# Fitting a minibinder to a strand edge of a single-stranded DNA-binding protein

An exposed β-strand edge poses a mixed chemical problem: its backbone offers hydrogen bonds with strict geometry, while the side chains around it can be greasy, polar or charged. Such a site lay on this target, the single-stranded DNA-binding protein of an Actinomycetota bacterium. An 85-residue minibinder met it with one strand and two helices. All structures and binding outcomes here were computed predictions, and none was measured experimentally.

Target sequence: MSRETLAKAATWAGKGEAMYVNNVILVGNLTSDPQLVENDNKVVNFRLAVNRWRKPPSESEGEEVKERTEFIDVECWGGQAENVNRSLQRGDRAIVAGQLKYERWNDAEGAPRSKVRIKAHAIGPSLEFQAIDR

Starting binder: SKEYEDFLELQRKIGELAEELKDKFGLRSARSVILGGEVRVNTNVKPGALSPERKKELEKEKKKTEKRIKKIYEEYLKKKKRRRQ

Predicted starting complex, target first:
Amino acid sequence: MSRETLAKAATWAGKGEAMYVNNVILVGNLTSDPQLVENDNKVVNFRLAVNRWRKPPSESEGEEVKERTEFIDVECWGGQAENVNRSLQRGDRAIVAGQLKYERWNDAEGAPRSKVRIKAHAIGPSLEFQAIDR
Amino acid sequence: SKEYEDFLELQRKIGELAEELKDKFGLRSARSVILGGEVRVNTNVKPGALSPERKKELEKEKKKTEKRIKKIYEEYLKKKKRRRQ
Repeated sequence: MSRETLAKAATWAGKGEAMYVNNVILVGNLTSDPQLVENDNKVVNFRLAVNRWRKPPSESEGEEVKERTEFIDVECWGGQAENVNRSLQRGDRAIVAGQLKYERWNDAEGAPRSKVRIKAHAIGPSLEFQAIDR
Repeated sequence: SKEYEDFLELQRKIGELAEELKDKFGLRSARSVILGGEVRVNTNVKPGALSPERKKELEKEKKKTEKRIKKIYEEYLKKKKRRRQ
């Protein structure tokens, strides 16, 4: 093995790359029934209502101030999209784990548009308030 | 992208048609399935909520909704094809 080959092997061992982290986990309620569409592959898009509540630490009558409802768009592909379409409906509470996707474009009038959505890796019903019959 | 914008509009239109059907018959849910060029609308009806006459009307309206969704979907596919040429 030449000295040049050994030197090249040593240079590949260096690292300076930043770590990429993009994980989102949300729990909320579907705002509409999922609609399954074929767009190159099977896809479902749905909107999740995520409530942020602020409750005083005191023992007041459980009076909570609803601080904000956030509406987060979720997309789901393939076999999981079929399962979501068959399994969930408006009002159902779901846990969504996935990646944040940020898209920008110009509309037909040339105006800038942007949208945030979650590309789901996993979706499950939340059992926080309800059991599942088996 | 302009294709993505078109797709969002398609989803919005399908959702509106499904909600229209839900409201007309008081359904628990209305879920569209578009696969292989076929459109099906699956509905969930609370037991006992519809008379036999209303159930027949629902099936007729489901077929009308399926045709409307198919037309909208085909228009989207034409736009998608043009954008990719």

Each mutant was built from and compared with the reference, the best design so far. Target residues are labelled as such, and all others belong to the binder.

## 1. Arg31→His and Gly36→Lys

Arg31, on the binder's first strand, touched target Asn85 and hydrogen-bonded to target Gln89 and the backbone of target Arg86 and Leu88. The backbone of loop residue Gly36 bonded to target Glu38.

The modelled interface improved, and this mutant became the reference. His31 lay against target Asp33 and Gln89 and bonded to the backbone of target Pro34 and Asn85, while Lys36 kept the backbone bond. The compact ring may have suited this polar surface, though either change could have been responsible.

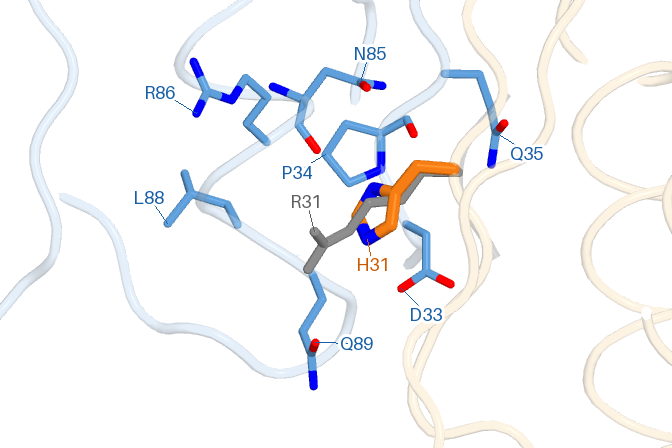
Arg31→His, with the old side chain gray, the new one orange, and target residues including Asp33, Asn85 and Gln89 blue. Only one of the repeated predictions is pictured each time, with dashes for its possible hydrogen bonds; the text follows the consensus of the predictions, so the two can differ.

## 2. Tyr4→Arg, His31→Leu, Ser32→Ala and Leu35→Glu

Tyr4, in the first helix, rested on target Glu103, Trp105, Lys115 and Arg117. Along the strand, His31 bonded to the target backbone, Ser32 bonded to target Gln35 and Leu36, and Leu35 touched target Leu36 and Lys42.

The calculation strongly disfavored this mutant and found no reliable placement for it. Losing the hydrogen-bonding side chains at 31 and 32, or the ring at 4, may have contributed.

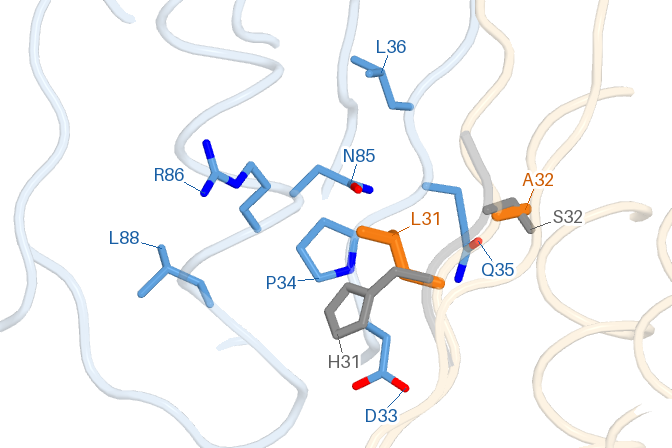
His31→Leu and Ser32→Ala, overlaid on the earlier pose near target Pro34, Gln35 and Asn85.

## 3. Leu35→Tyr and Gly37→Ser

Leu35 contacted target Leu36 and Lys42, while loop residue Gly37 only grazed target Glu38.

The modelled interface was essentially unchanged in quality, so the reference stayed. Tyr35 lay against target Glu38 and Lys42, and Ser37 remained peripheral. One packing arrangement apparently replaced a comparable one.

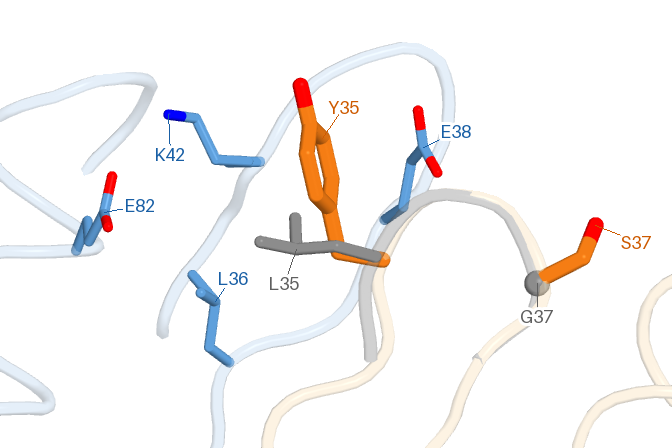
Leu35→Tyr and Gly37→Ser beside target Leu36, Glu38 and Lys42.

## 4. Gln11→Leu and Ser32→Pro

Gln11, in the first helix, touched target Asn45. Ser32 bonded to target Gln35 through both side chain and backbone.

This mutant was expected to be a much weaker binder. Leu11 still touched target Asn45, and Pro32 kept a backbone bond to target Leu36, but the bonds to target Gln35 vanished. Proline has neither a hydroxyl nor a backbone NH, a likely handicap here.

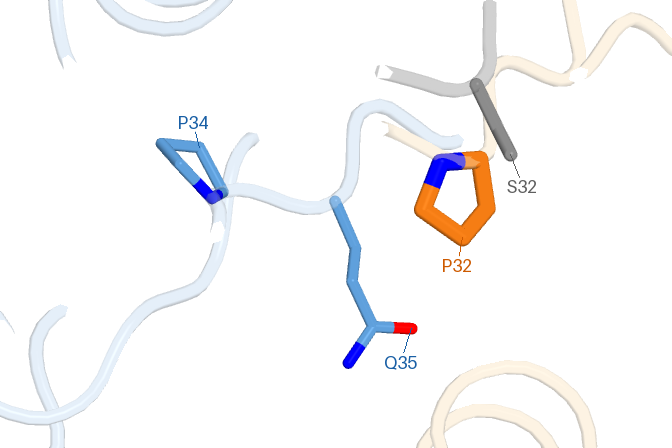
Ser32→Pro beside target Pro34 and Gln35.

## 5. Tyr4→Arg, Gln11→Leu, Lys36→Gly and Tyr73→Phe

Tyr4 sat on the patch around target Trp105, Gln11 touched target Asn45, and Lys36's backbone bonded to target Glu38. Tyr73, in the second helix, covered target Val37 and bonded to the backbone of target Glu38.

The modelled interface deteriorated sharply, leaving the arrangement uncertain. Arginine may have been repelled by target Lys115 and Arg117, and phenylalanine lacks tyrosine's bonding hydroxyl.

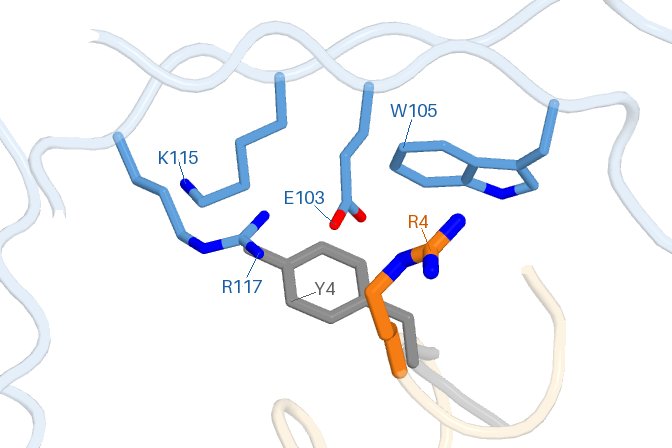
Tyr4→Arg, overlaid on the earlier pose near target Glu103, Trp105, Lys115 and Arg117.

## 6. Ala18→Ile and Tyr76→His

Ala18, in the first helix, brushed target Gln35. Tyr76, in the second, leaned on and hydrogen-bonded to target Asn39.

Much weaker binding was predicted, without a dependable model of the complex. Isoleucine may have crowded its neighbors, or histidine may have lacked tyrosine's reach.

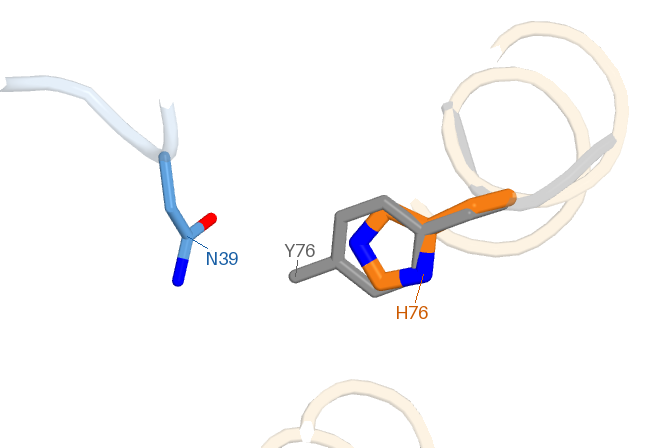
Tyr76→His, overlaid on the earlier pose beside target Asn39.

## 7. Val33→Pro and Tyr73→His

Strand residue Val33 lightly touched target Leu36 and Asn85, while Tyr73 engaged target Val37 and Glu38.

The pair was heavily disfavored by the calculation. The binder sat differently, with Pro33 against target Gly91 and His73 without a lasting partner. Proline may have distorted the strand while histidine weakened the helix's hold.

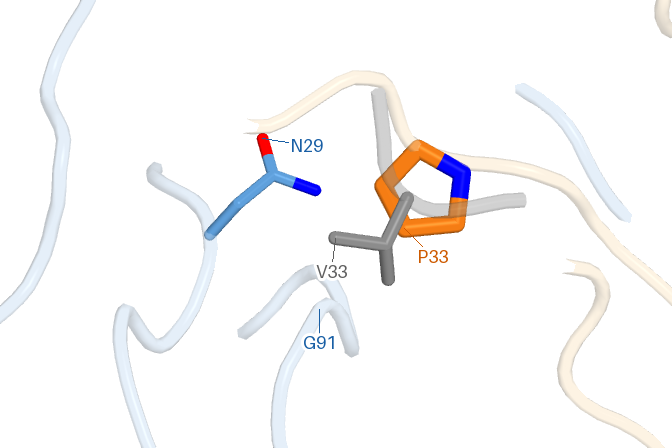
Val33→Pro near target Asn29 and Gly91, with the old binder overlaid on the new pose.

## 8. Ala18→Ser and Ser29→Thr

Ala18 scarcely reached target Gln35, and strand residue Ser29 touched and hydrogen-bonded to target Gln89.

The modelled interface deteriorated greatly, and the binder could not be placed with confidence. The contacts did not explain so large an effect from such modest changes.

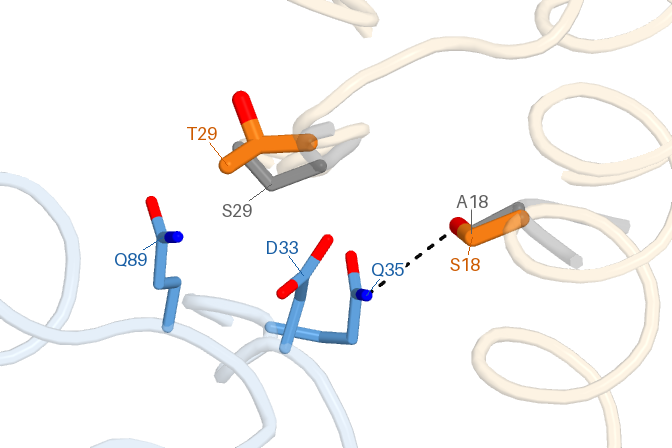
Ser29→Thr and Ala18→Ser with target Asp33, Gln35 and Gln89.

## 9. Lys22→Ala and Leu35→Val

Lys22, in the first helix, formed a salt bridge with target Asp33, close to target Arg90. Leu35 rested on target Leu36 and Lys42.

A far weaker binder was expected. Ala22 had no stable contact, and Val35 only skimmed target Glu38. Both shorter side chains probably gave up useful interactions.

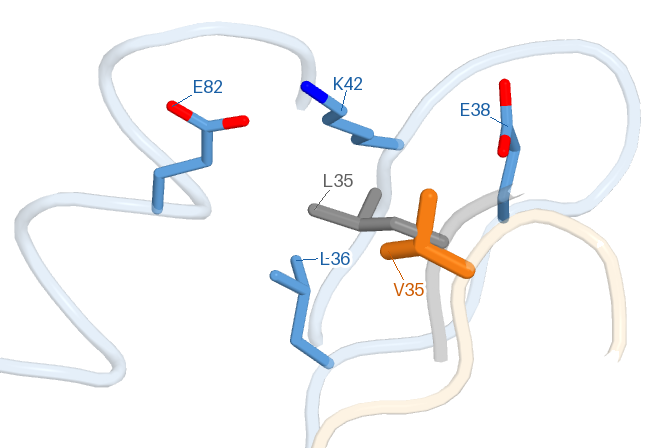
Leu35→Val among target Leu36, Glu38, Lys42 and Glu82.

## 10. Tyr76→Glu and Lys80→Arg

On the second helix, Tyr76 and Lys80 hydrogen-bonded to target Asn39, and Lys80 also paired with target Asp40.

The calculation strongly disfavored these changes. Glu76 lost steady contact, while Arg80 kept the hydrogen bond but not the salt bridge. An added negative charge may have been ill suited to this acidic target loop.

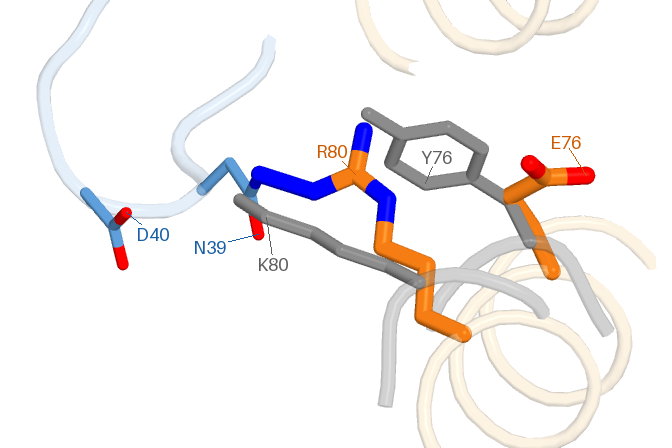
Tyr76→Glu and Lys80→Arg beside target Asn39 and Asp40.

## 11. Glu5→Asp and Val33→Gly

Glu5, in the first helix, lay against and hydrogen-bonded to target Trp105. Val33 made glancing contact with target Leu36 and Asn85.

Predicted binding was far weaker, and no trustworthy arrangement emerged. Aspartate may have fallen short of the tryptophan, and flexible glycine may have loosened the strand.

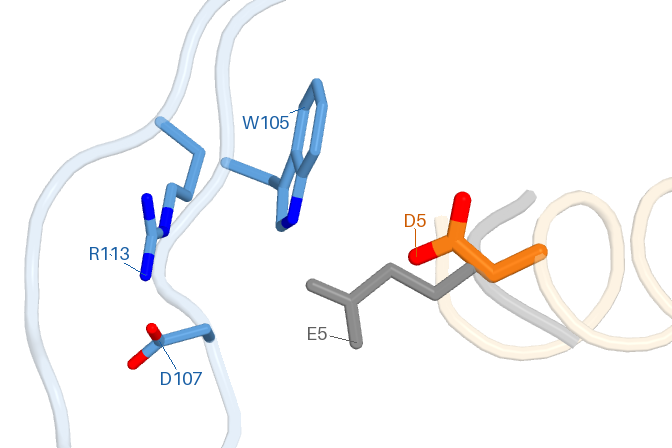
Glu5→Asp with target Trp105, Asp107 and Arg113.

## 12. Gln11→Met and Leu35→Glu

Gln11 contacted target Asn45, and Leu35 contacted target Leu36 and Lys42.

The calculation favored this mutant, making it the reference. Met11 packed against target Gln35 and Val37, while Glu35 formed a salt bridge with target Lys42 despite nearby target Glu82. Nonpolar packing and charge pairing may both have helped. Glu35 had also appeared in mutant 2, showing that a disfavored combination need not rule out each of its parts.

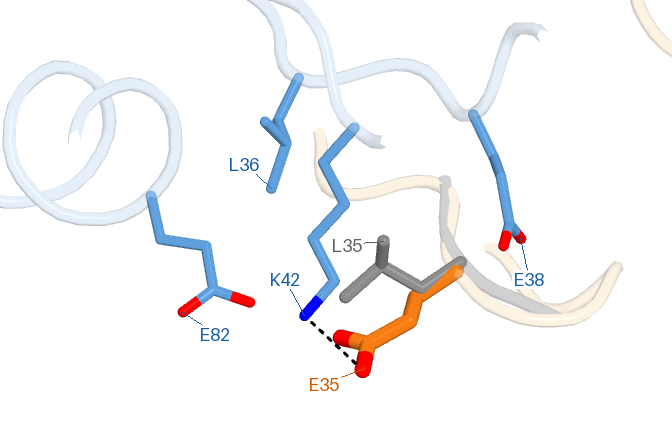
Leu35→Glu among target Leu36, Glu38, Lys42 and Glu82.

## 13. Ile14→Gln, Lys22→Arg, Glu35→Arg and Arg84→Phe

Ile14, in the first helix, touched target Gln35. Lys22, Glu35 and the second helix's Arg84 formed salt bridges with target Asp33, Lys42 and Asp40, respectively.

The modelled interface deteriorated severely. Gln14 bonded to the backbone of target Leu36, Arg22 kept its bridge, and Arg35 paired with target Glu38 and Glu82. However, Arg35 also lay near positive target Lys42, and Phe84 had no steady partner, costs that may have outweighed the new bonds.

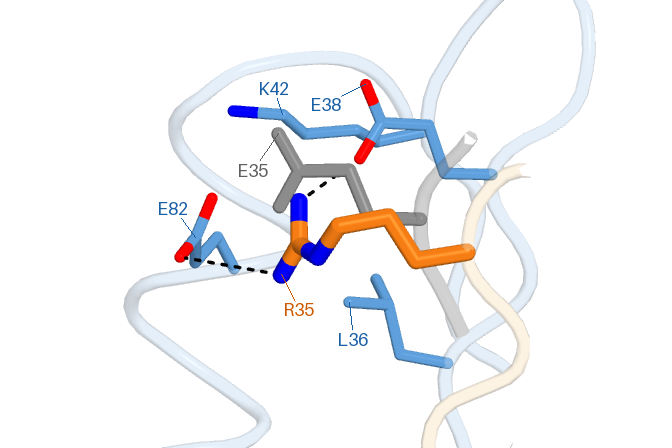
Glu35→Arg among target Glu38, Lys42 and Glu82.

## 14. Ile14→Thr, Glu35→Gln, Asn44→Phe and Lys80→Leu

Ile14 touched target Gln35, and Asn44, on the second strand, grazed target Gln89. Glu35 and Lys80 paired with target Lys42 and Asp40, respectively.

This mutant was expected to bind much more weakly, and its position was unresolved. Removing the charges behind those salt bridges was one plausible cause.

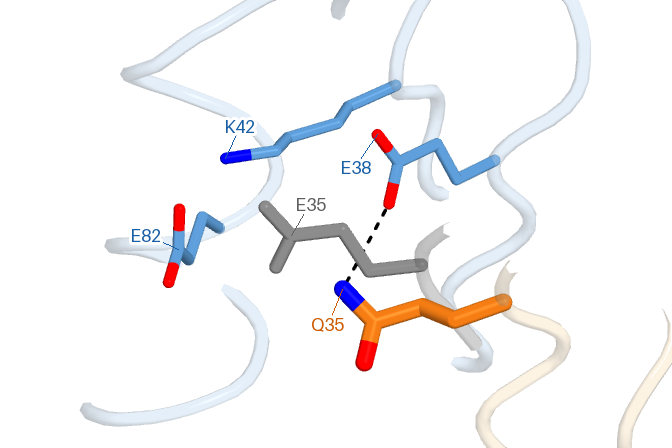
Glu35→Gln with target Glu38, Lys42 and Glu82.

## 15. Lys2→Ser, Gly15→Asn, Lys22→Arg and Ala30→Val

Lys2, near the N-terminus, brushed target Asn106, and Gly15, in the first helix, brushed target Gln35. Lys22 paired with target Asp33, while the backbone of strand residue Ala30 bonded to target Asp33 and Gln35.

A stronger binder was expected, and all four changes entered the reference. Arg22 kept the salt bridge and added packing against target Arg90 despite their like charges. Val30 retained the backbone bonds, while Ser2 and Asn15 stayed marginal. Valine's preference for strands or arginine's broader surface may have helped, but neither was tested alone.

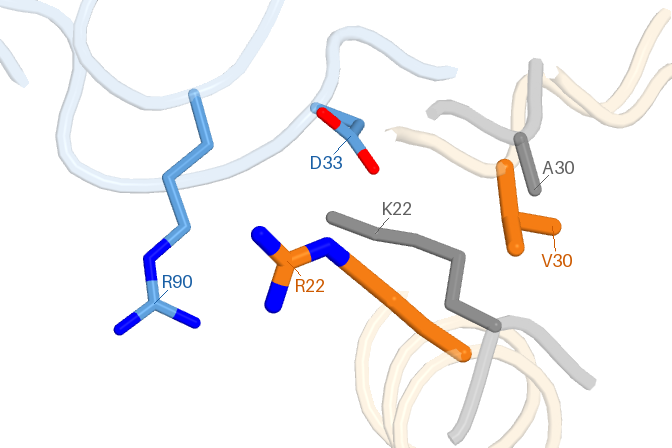
Lys22→Arg and Ala30→Val beside target Asp33 and Arg90.

## 16. Tyr4→His, Ser29→Gln, Ile34→Leu and Gly37→Tyr

Tyr4 rested on target Glu103, Trp105 and Arg117, and Ser29 on target Gln89. Strand residue Ile34 paired its backbone with target Leu36 and touched target Val37, while Gly37 skimmed target Glu38.

Strongly disfavored by the calculation, this mutant had no convincing placement. A smaller ring at 4 or lost β-branching at 34 might have mattered.

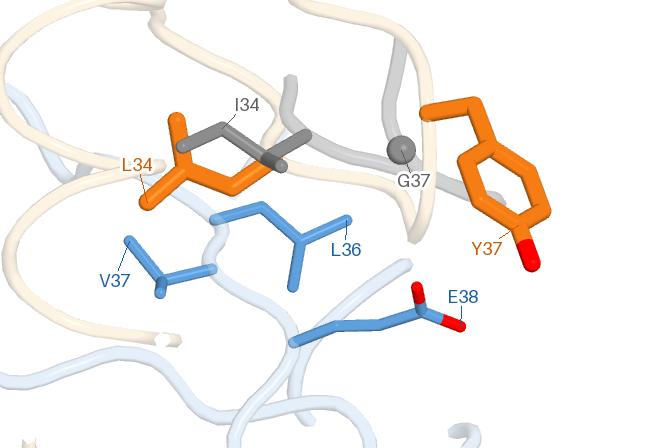
Ile34→Leu and Gly37→Tyr, overlaid on the earlier pose near target Leu36, Val37 and Glu38.

## 17. Ala18→Lys and Lys36→Arg

Ala18 lay just within reach of target Gln35, and Lys36's backbone bonded to target Glu38.

The modelled interface deteriorated greatly. Arg36 kept its bond, and Lys18 bonded to target Gln35 and the backbone of target Asp33 and Pro34. Meanwhile, Val30 and Ser32 lost their bonds to target Gln35, suggesting that lysine competed with the binder's own strand.

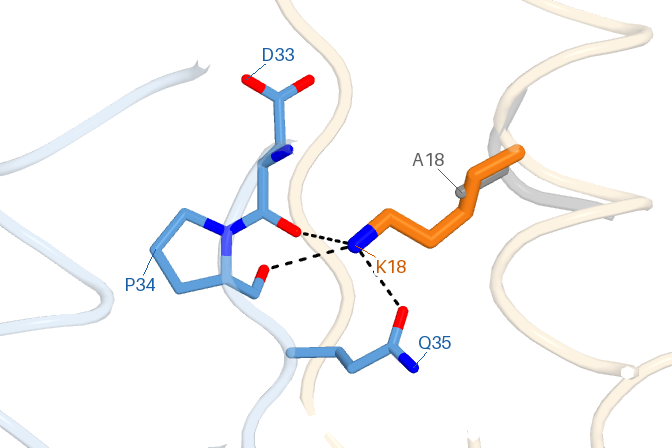
Ala18→Lys beside target Asp33, Pro34 and Gln35.

## 18. Phe7→Met and His31→Arg

Phe7, in the first helix, nestled against target Asn39, Val43 and Asn45. His31 touched target Gln89 and bonded to the backbone of target Pro34 and Asn85.

Much weaker binding was predicted. Met7 hardly reached the ring's former partners, Arg31 bonded to target Gln89 and the backbone of target Asn85 and Leu88, and Arg22 lost its salt bridge. Reduced aromatic packing probably contributed.

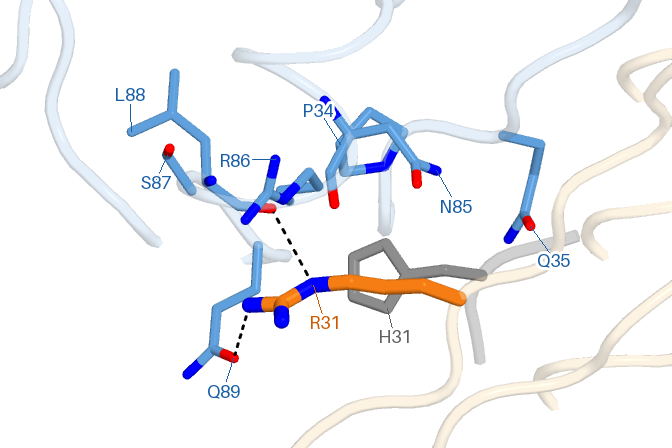
His31→Arg near target Pro34, Asn85, Leu88 and Gln89.

## 19. Arg22→Gly and Val33→Tyr

Arg22 paired with target Asp33 and leaned on target Arg90. Val33 only brushed target Leu36 and Asn85.

The calculation disfavored this mutant. Tyr33 packed against target Leu36 and Asn85, but Gly22 held no steady contact. The added packing apparently did not repay the lost salt bridge or the cost of glycine in a helix.

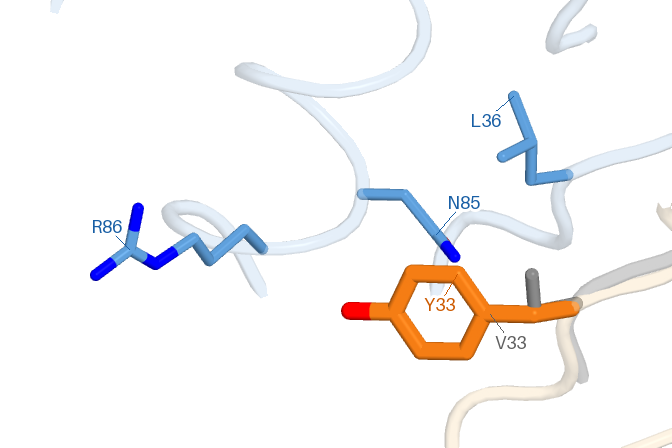
Val33→Tyr beside target Leu36, Asn85 and Arg86.

## What the predictions favored

Mutant 15 was the best design and was expected to be a far stronger binder than the start. It carried Lys2→Ser, Gln11→Met, Gly15→Asn, Lys22→Arg, Ala30→Val, Arg31→His, Leu35→Glu and Gly36→Lys.

Final binder: SSEYEDFLELMRKINELAEELRDKFGLRSVHSVIEKGEVRVNTNVKPGALSPERKKELEKEKKKTEKRIKKIYEEYLKKKKRRRQ

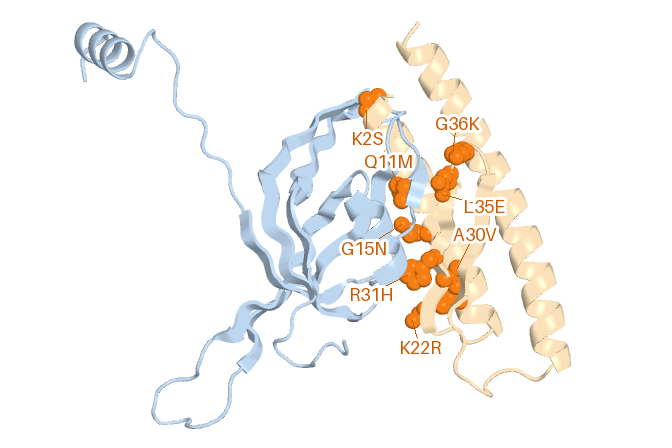
The final complex, with the target pale blue, the binder pale orange, and side chains that differ from the start as orange spheres.

Because changes always came together, preferences at single positions remained inferences. The predictions favored an intact strand and adjoining loop, with the backbones of residues 30, 32, 34 and 36 bonding along target Asp33 to Glu38. Hydrogen-bonding His31 and Ser32 reinforced this seam.

Around it, they favored aromatic rings: Tyr4 by target Trp105, Phe7 on target Val43, and Tyr73 and Tyr76 bonding to target Glu38 and Asn39. Nonpolar Met11 and Ile34 covered target Val37. They also favored complementary charges: positive at 22 for target Asp33, negative at 35 for target Lys42, and positive at 80 and 84 for target Asp40.

The predictions argued against proline or glycine within the strand, long or bulky side chains at 18, loss of the aromatic anchors, and new contacts gained at the expense of existing salt bridges or strand hydrogen bonds.